The binder covered a patch of endoribonuclease YbeY, from the Patescibacteria group, where a largely polar loop met a helix and neighbouring strands. The loop offered backbone groups for hydrogen bonding, while the helix and strands offered hydrophobic side chains flanked by charged ones. All structures here were computed, and every statement about binding came from a prediction, not a measurement.

Target sequence: MSTISISHTIRNPWDTAGFEEIVRHILGPRYSVSIVLIGDTVAKKLNKQYRNKTSPANILTFPLTKNEAEIFLNVAGIKREAHRFGFTPSQHGRFLLIHGCLHLKGHTHGSTMERAEERALKKFAIR

Starting minibinder, 87 residues: MRRYSLSEVRALVTNFFILFPPSVRREIRKVFREILAAARDSGDDDFTFDEDEIISYMEEVAERLGLDPSEAREELEEIIEDYDEDD

Predicted structure:
């Protein structure tokens, strides 16, 4: 049985409305995902440990099996970056989740990826 | 010194657990739960913890699993500081 798990390691709860719908829409009913909302400190440690980069990432995705993955969302980074996209922090969080899910599905950067993101954004992120 | 509820402790230490591969996390979580259970049995009613207690428990986890306790302390200190600044 596939599961979608959403958890927080930060003190203040984050609005995850729509996350489950996004995952099911993009990845389908058999894909299991663990989504963990983290802060800058852990995001930086993960990015250094697994990507050998010193900055905190705003999203990290780790495929585990063909139908299973972990996604880490850095709330502090999302809050800082949202204005660059003209989004509220909540909208930006959904945008990043859409992006992460499309990458897991096998989309690559390019016009196909951009069109898929635009369609998903209109459906889930802007509302 | 600030004290943390059990749910806050679980969030704090999950920040530490996710730094490890999933297979290792299972063993770390198991050992941590055993240490918390022993602490609960020896304590009376107060399921709150200060920073020193949380760090001491994680140092014990590190020792039992052959990890570096001083590195665990350093990581957890940074995690707690970040957690407390999250507003």
């Amino acid at each position: 049985m596939s599961t979608i798990s959403i958890s927080h390691t930060i003190r203040n709860p984050w609005d995850t409305a729509g996350f489950e719908e996004i995952v099911r829409h993009i990845l389908g009913p058999r894909y299991s995902v663990s989504i963990v909302l983290i802060g800058d400190t852990v995001a930086k440690k993960l990015n250094k440990q697994y990507r050998n980069k010193t900055s905190p990432a705003n999203i990290l995705t780790f495929p585990l099996t063909k139908n299973e993955a972990e996604i880490f969302l850095n709330v502090a980074g999302i809050k800082r970056e949202a204005h660059r996209f003209g989004f509220t922090p909540s909208q930006h969080g959904r945008f990043l989740l859409i992006h992460g899910c499309l990458h897991l599905k096998g989309h690559t950067h390019g016009s196909t990826m951009e069109r898929a993101e635009e369609r998903a954004l209109k459906k889930f992120a802007i509302r | 010194m600030r004290r943390y509820s059990l749910s806050e402790v679980r969030a704090l230490v999950t920040n530490f657990f996710i730094l490890f591969p999933p297979s290792v996390r299972r063993e770390i979580r198991k050992v941590f739960r055993e240490i918390l259970a022993a602490a609960r049995d020896s304590g009376d009613d107060d399921f709150t913890f200060d920073e020193d207690e949380i760090i001491s428990y994680m140092e014990e986890v590190a020792e039992r699993l052959g990890l570096d306790p001083s590195e665990a302390r350093e990581e957890l200190e940074e995690i707690i500081e970040d957690y407390d600044e999250d507003d």

The binder's first helix ran from target T9 across V42 and F72 to L46. Its second helix reached target E70, its fourth set acidic side chains against target K45, and its tail lay along target R11 and N12. Each round was made from, and compared with, the best design so far, called the baseline.

## Round 1: A11S+D86E

A11S+D86E gave a large predicted loss. Binder A11 had rested against target T9, and binder D86 had hydrogen-bonded to the backbone of target R11 and N12. The variant could not be placed reliably, so there were no new contacts to explain the loss.

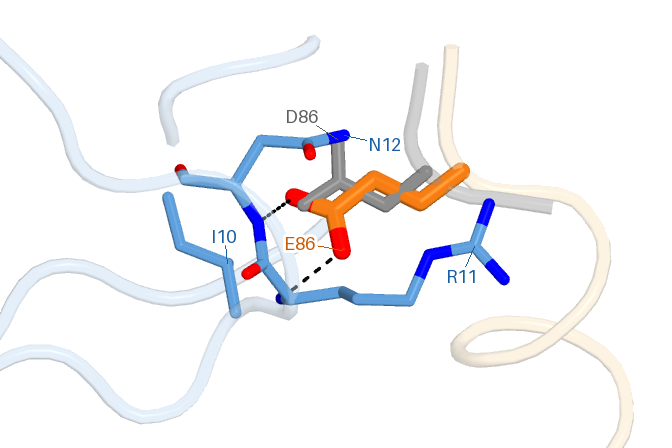
D86E beside target I10, R11 and N12, with the old side chain gray, the new one orange and target residues blue. Dashes in these pictures mark polar contacts in a single prediction; only those that persist from model to model count as bonds in the text.

## Round 2: T14S+I18M+I79V

With T14S+I18M+I79V, predicted affinity fell steeply. Binder T14 had touched target T9, while I18 had sat against target V42 and F72, and I79 had grazed V42. Trimming or reshaping these side chains may have loosened the packing, although the variant's position was uncertain.

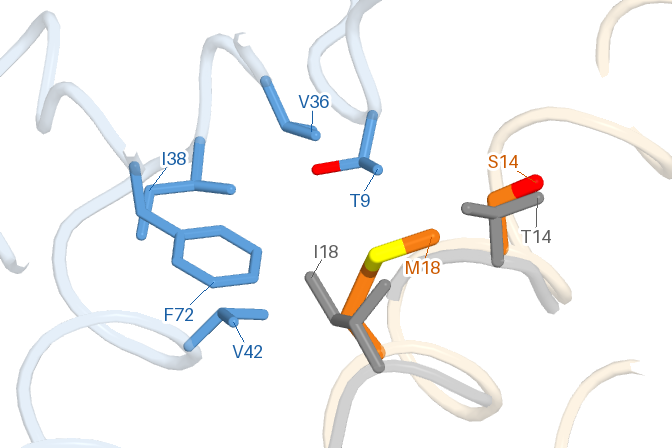
I18M and T14S with target T9, V42 and F72.

## Round 3: A11G+E75R+D84N

A11G+E75R+D84N was expected to be a much weaker binder, and no dependable complex emerged. Glycine removed the methyl group that had met target T9, and arginine put a positive charge where binder E75 had paired with target K45. Either could have hurt, as could replacing D84, whose backbone had bonded to target R11.

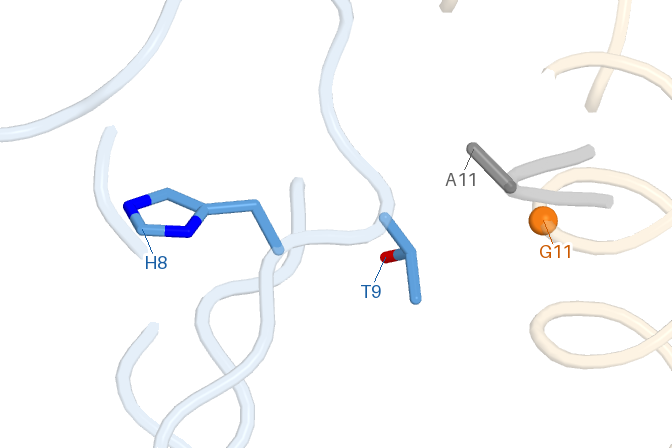
A11G near target H8 and T9, with the variant laid onto the baseline's pose.

## Round 4: N15A+E78Q+D86E

N15A+E78Q+D86E was predicted to bind worse. Binder A15 still touched target T9 but lacked the asparagine's hydrogen bonds to it and its contact with V42. Neutral Q78 gave up the salt bridge to target K45, while E86 stayed on the target loop at I10 and R11. New contacts with target H8 and L64 apparently did not compensate.

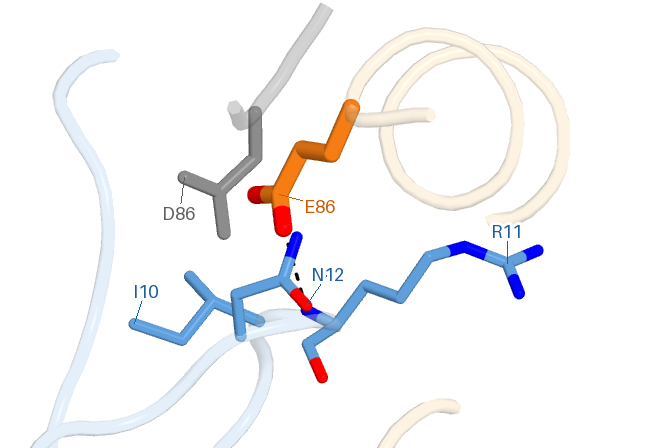
D86E against target I10, R11 and N12.

## Round 5: A11Q+L19I+D82N

A large predicted loss followed A11Q+L19I+D82N. Binder L19 had nestled against target K45 and L46, with A11 on target T9 and D82 on target T41. Isoleucine branches closer to the backbone than leucine and may have fitted poorly, but the modelled complex was too uncertain to tell.

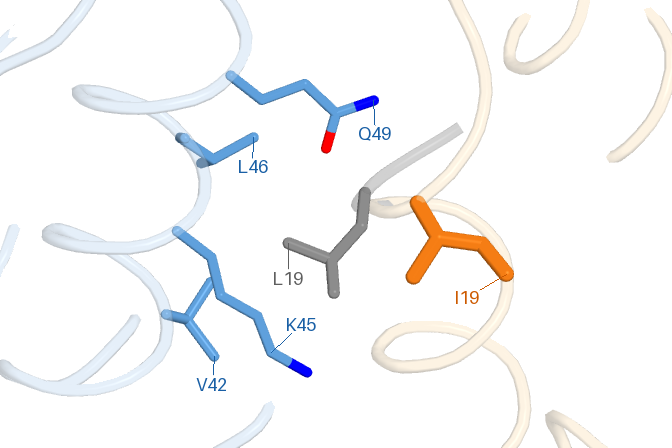
L19I among target V42, K45, L46 and Q49.

## Round 6: E8D+D86E

Predicted affinity fell with E8D+D86E. Binder position 8 made no lasting target contact in either form. The longer E86 reached target I10 but lacked the aspartate's hydrogen bonds to N12, and binder D84 lost its backbone bond to target R11. Keeping the charge seemed insufficient to preserve the tail's fit.

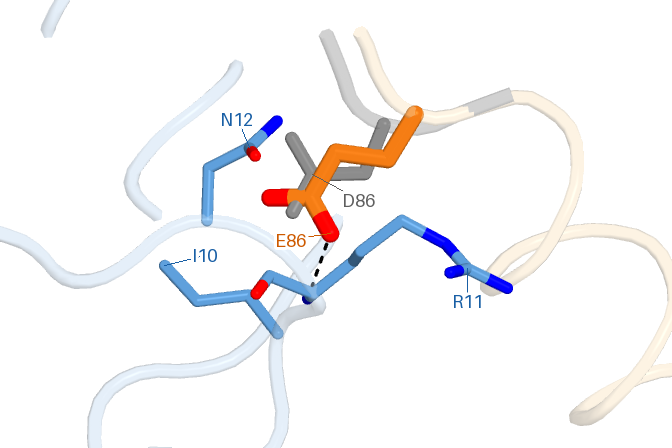
D86E alongside target I10, R11 and N12.

## Round 7: R25M+E75M+D84Q

R25M+E75M+D84Q was predicted to bind far worse. Binder R25 and E75 had formed salt bridges with target E70 and K45, respectively, which methionine cannot make. Their removal was a plausible cause, though D84 changed too and the variant had no trustworthy placement.

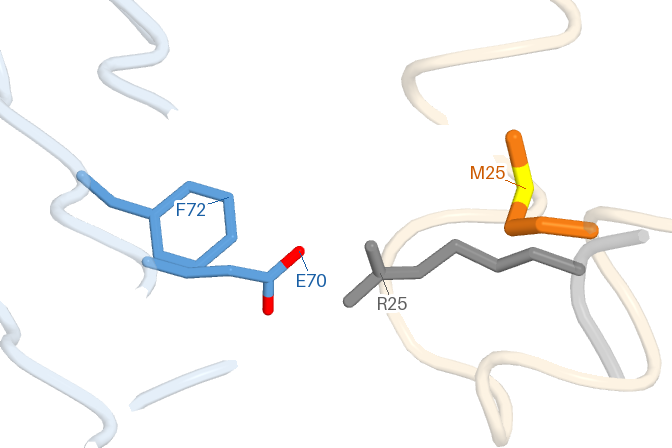
R25M near target E70 and F72, with the variant superimposed on the baseline's pose.

## Round 8: A11R+D87Q

A11R+D87Q produced a predicted gain. Where alanine had touched only target T9, binder R11 lay against both H8 and T9, probably because its long side chain could extend along the surface. Binder D87 had only brushed the target, whereas Q87 made a backbone hydrogen bond to N12. Binder D82 also gained a bond to the backbone of target T41, while D86 lost one to that of target N12. Neither edit could be credited alone, and both entered the baseline.

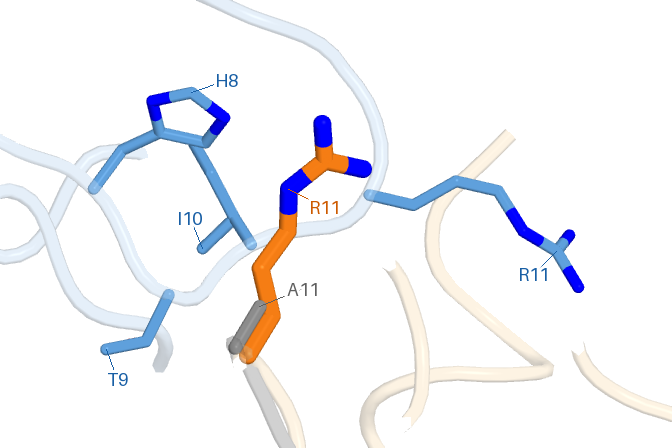
A11R with target H8, T9, I10 and R11.

## Round 9: R11S+I18A

R11S+I18A sharply lowered predicted affinity. Both edits shortened first-helix side chains, one that had covered target H8 and T9 and another that had covered V42 and F72. Lost packing was a likely explanation, although the new arrangement was unresolved.

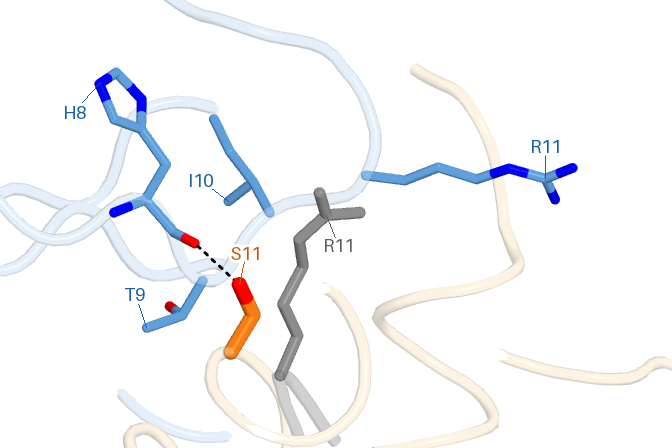
Binder edit R11S beside target H8, T9, I10 and R11.

## Round 10: F20Q+E78V+D84Q

For F20Q+E78V+D84Q, the predicted loss was large. Binder position 20 skimmed target Y50 before and after, but V78 and Q84 lost the baseline's salt bridges to target K45 and R11. The binder shifted, making new contacts around target S7 and T9 while its N15 lost a hydrogen bond to T9 and contact with V42. The two acids may have helped hold it in register.

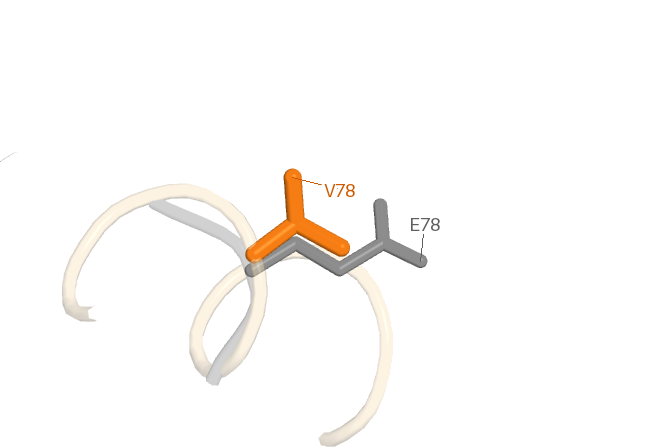
E78V with the old binder laid onto the new pose, and no target residue close enough to draw.

## Round 11: R3Q+Y83F+D86E

R3Q+Y83F+D86E was expected to be a far weaker binder. Binder R3 had no regular partner, whereas Y83 had leaned on target I10 and R11, and D86 had bonded to that arginine's backbone. Altering both may have disturbed the fit to the loop, but no reliable structure confirmed this.

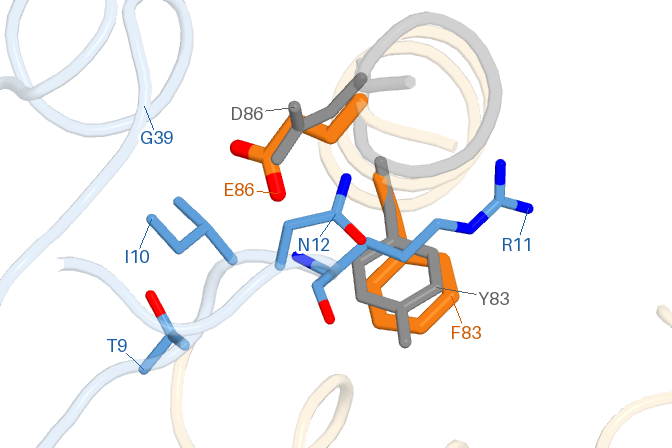
D86E and Y83F near target I10, R11 and N12, with the variant laid onto the baseline's pose.

## Round 12: N15S+L19K+E75D

Predicted affinity dropped greatly with N15S+L19K+E75D, and the binding mode became uncertain. Serine and aspartate shortened side chains that had reached target T9 and K45, respectively. Lysine put a positive charge where leucine had met target K45 and L46. Any of these could have contributed.

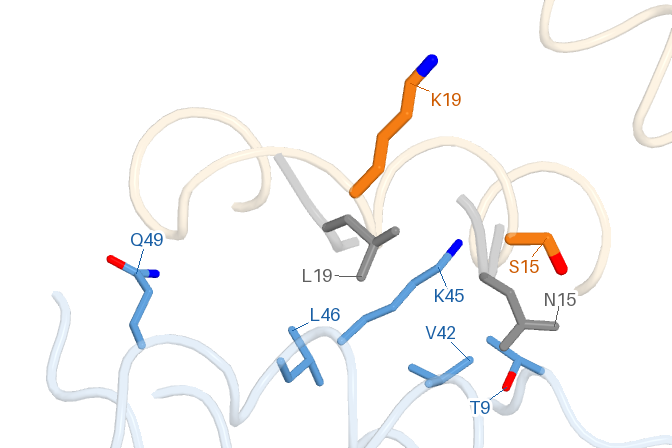
L19K and N15S with target T9, V42, K45, L46 and Q49.

## Round 13: I18A+R26K

I18A+R26K was predicted to bind much worse and could not be positioned with confidence. Binder R26 had made no stable target contact, and lysine kept its charge. Suspicion therefore fell on I18A, which removed most of the hydrophobic bulk facing target V42 and F72.

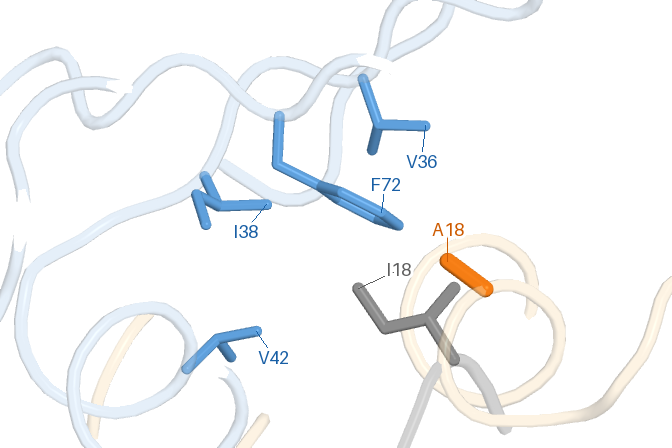
I18A facing target V36, I38, V42 and F72.

## Round 14: R11S+Q87N

R11S+Q87N brought a large predicted loss. Serine scarcely reached target H8 and T9, and the backbone bond from binder position 87 moved from target N12 to K79. Binder D82, D84 and D86 also lost polar links to target T41 or R11, suggesting that the disturbance spread beyond the edited sites.

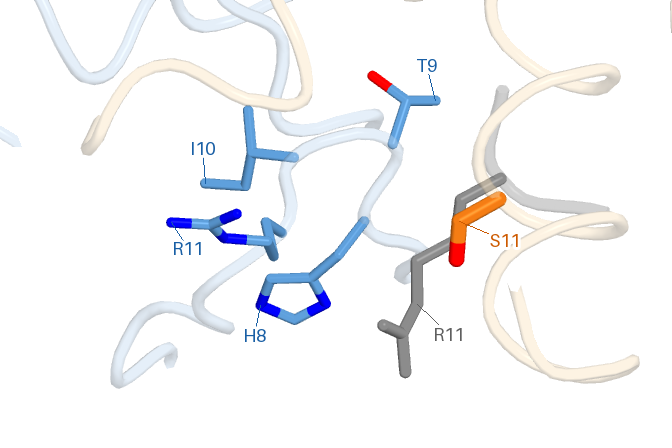
Binder edit R11S opposite target H8, T9, I10 and R11.

## Round 15: R26K+D86E+Q87N

With R26K+D86E+Q87N, predicted affinity rose. Binder D86 had engaged only target R11, whereas E86 also lay against I10 and hydrogen-bonded to N12 and its backbone. Binder N87 kept the backbone bond to target N12, K26 stayed out of steady contact, and D84 lost its salt bridge.

Glutamate's extra reach plausibly helped, yet D86E had accompanied predicted losses in rounds 1, 4, 6 and 11. In rounds 4 and 6 it made no bonds to target N12, so its value probably depended on the surrounding sequence. All three edits were carried into the baseline.

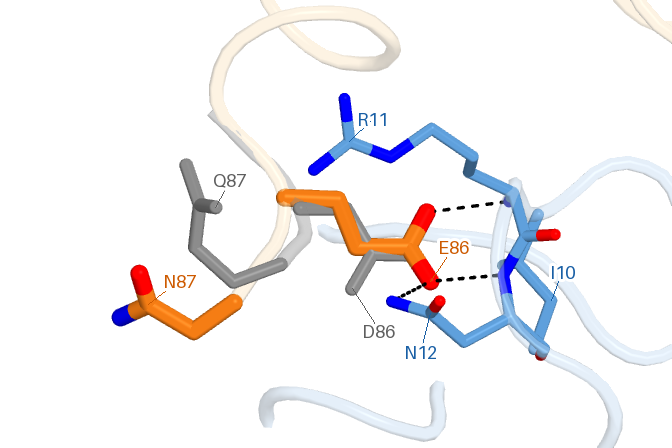
D86E and Q87N along target I10, R11 and N12.

## Round 16: E8D+R11S

E8D+R11S was expected to be a much weaker binder. In this baseline, binder R11 had covered target H8 and T9 and bonded to the backbone of I10, but serine kept only the T9 contact. Binder D8 merely grazed target R11, and E86 lost a bond to target N12. Serine's short reach seemed the likelier cause.

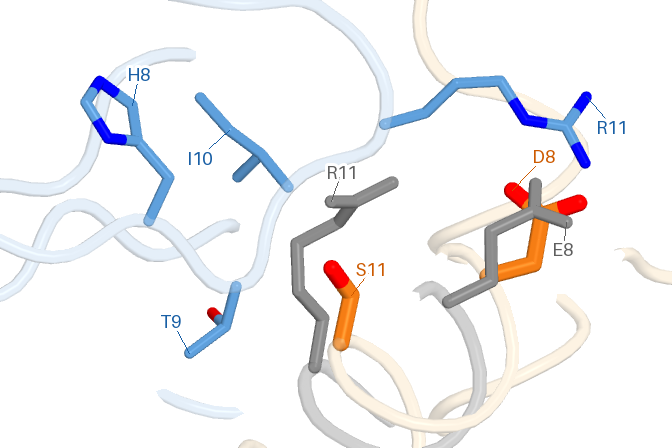
Binder edits R11S and E8D with target H8, T9, I10 and R11.

## Round 17: R11S+Y83F

R11S+Y83F led to a steep fall in predicted affinity. Binder F83 retained the ring contacts with target I10 and R11, while S11 touched only target T9, which pointed toward the missing arginine. Binder E8 and D84 gained salt bridges to target R11, but hydrogen bonds to target Y50 and the T41 backbone disappeared.

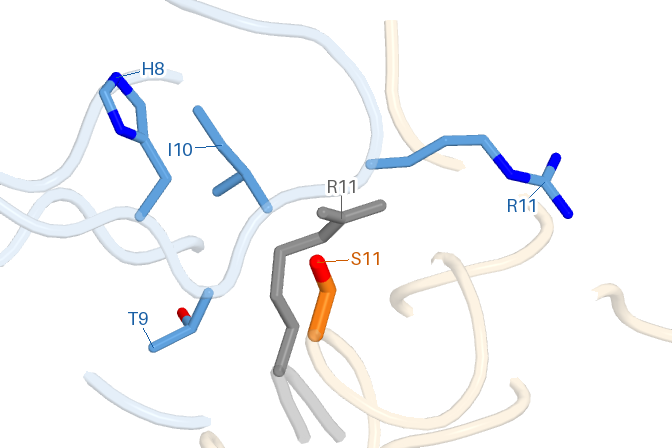
Binder edit R11S near target H8, T9, I10 and R11.

## Round 18: R11S+A38L+Y83F

R11S+A38L+Y83F was predicted to bind far worse. Binder position 38 had no persistent target contact in either form, and F83 kept the tyrosine's packing. S11 again lost target H8 and I10, and binder D84 and E86 each lost a hydrogen bond to the loop, although D84 gained a salt bridge. R11S was never tried alone, but every variant carrying it showed a large predicted loss.

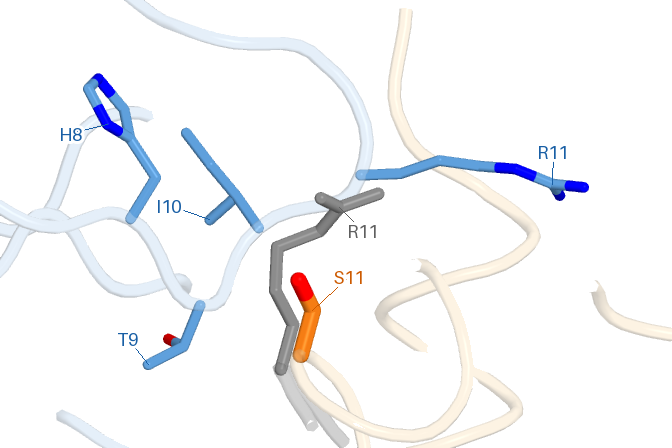
Binder edit R11S next to target H8, T9, I10 and R11.

## What the target asked of a binder

The best design came from round 15. It carried A11R+R26K+D86E+D87N relative to the start, had a confidently modelled interface, and was predicted to bind far better than the starting design.

Final sequence: MRRYSLSEVRRLVTNFFILFPPSVRKEIRKVFREILAAARDSGDDDFTFDEDEIISYMEEVAERLGLDPSEAREELEEIIEDYDEEN

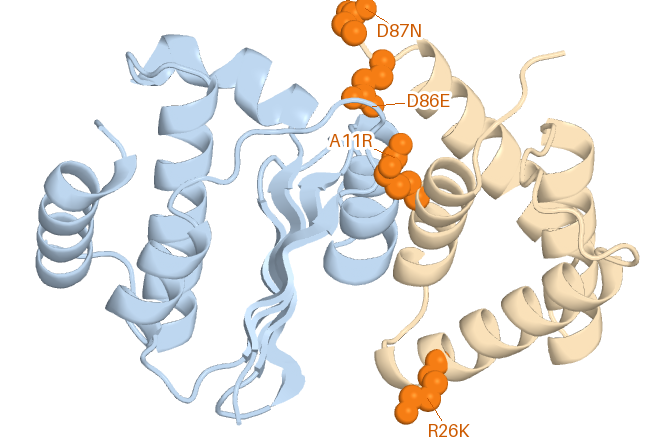
The final complex, with the target pale blue, the binder pale orange and side chains that differ from the start shown as orange spheres.

The predictions favored close coverage of the target from H8 to N12. On the binder's first helix, that meant a long arginine at position 11, threonine at 14 and a hydrogen-bonding asparagine at 15. Near the tail, it meant tyrosine at 83, aspartate at 84, and glutamate at 86 in the company of N87 and binder R11. Elsewhere, they favored hydrophobic I18 against target V42 and F72 and L19 against target K45 and L46, bordered by matching charges: binder R25 opposite target E70, and binder E75 and E78 opposite target K45.

Because edits always came in groups, these preferences remained inferences. The predictions argued against small side chains at binder positions 11, 15 and 18, a positive charge at 19 or 75, and removal of the salt bridges to target K45 and E70.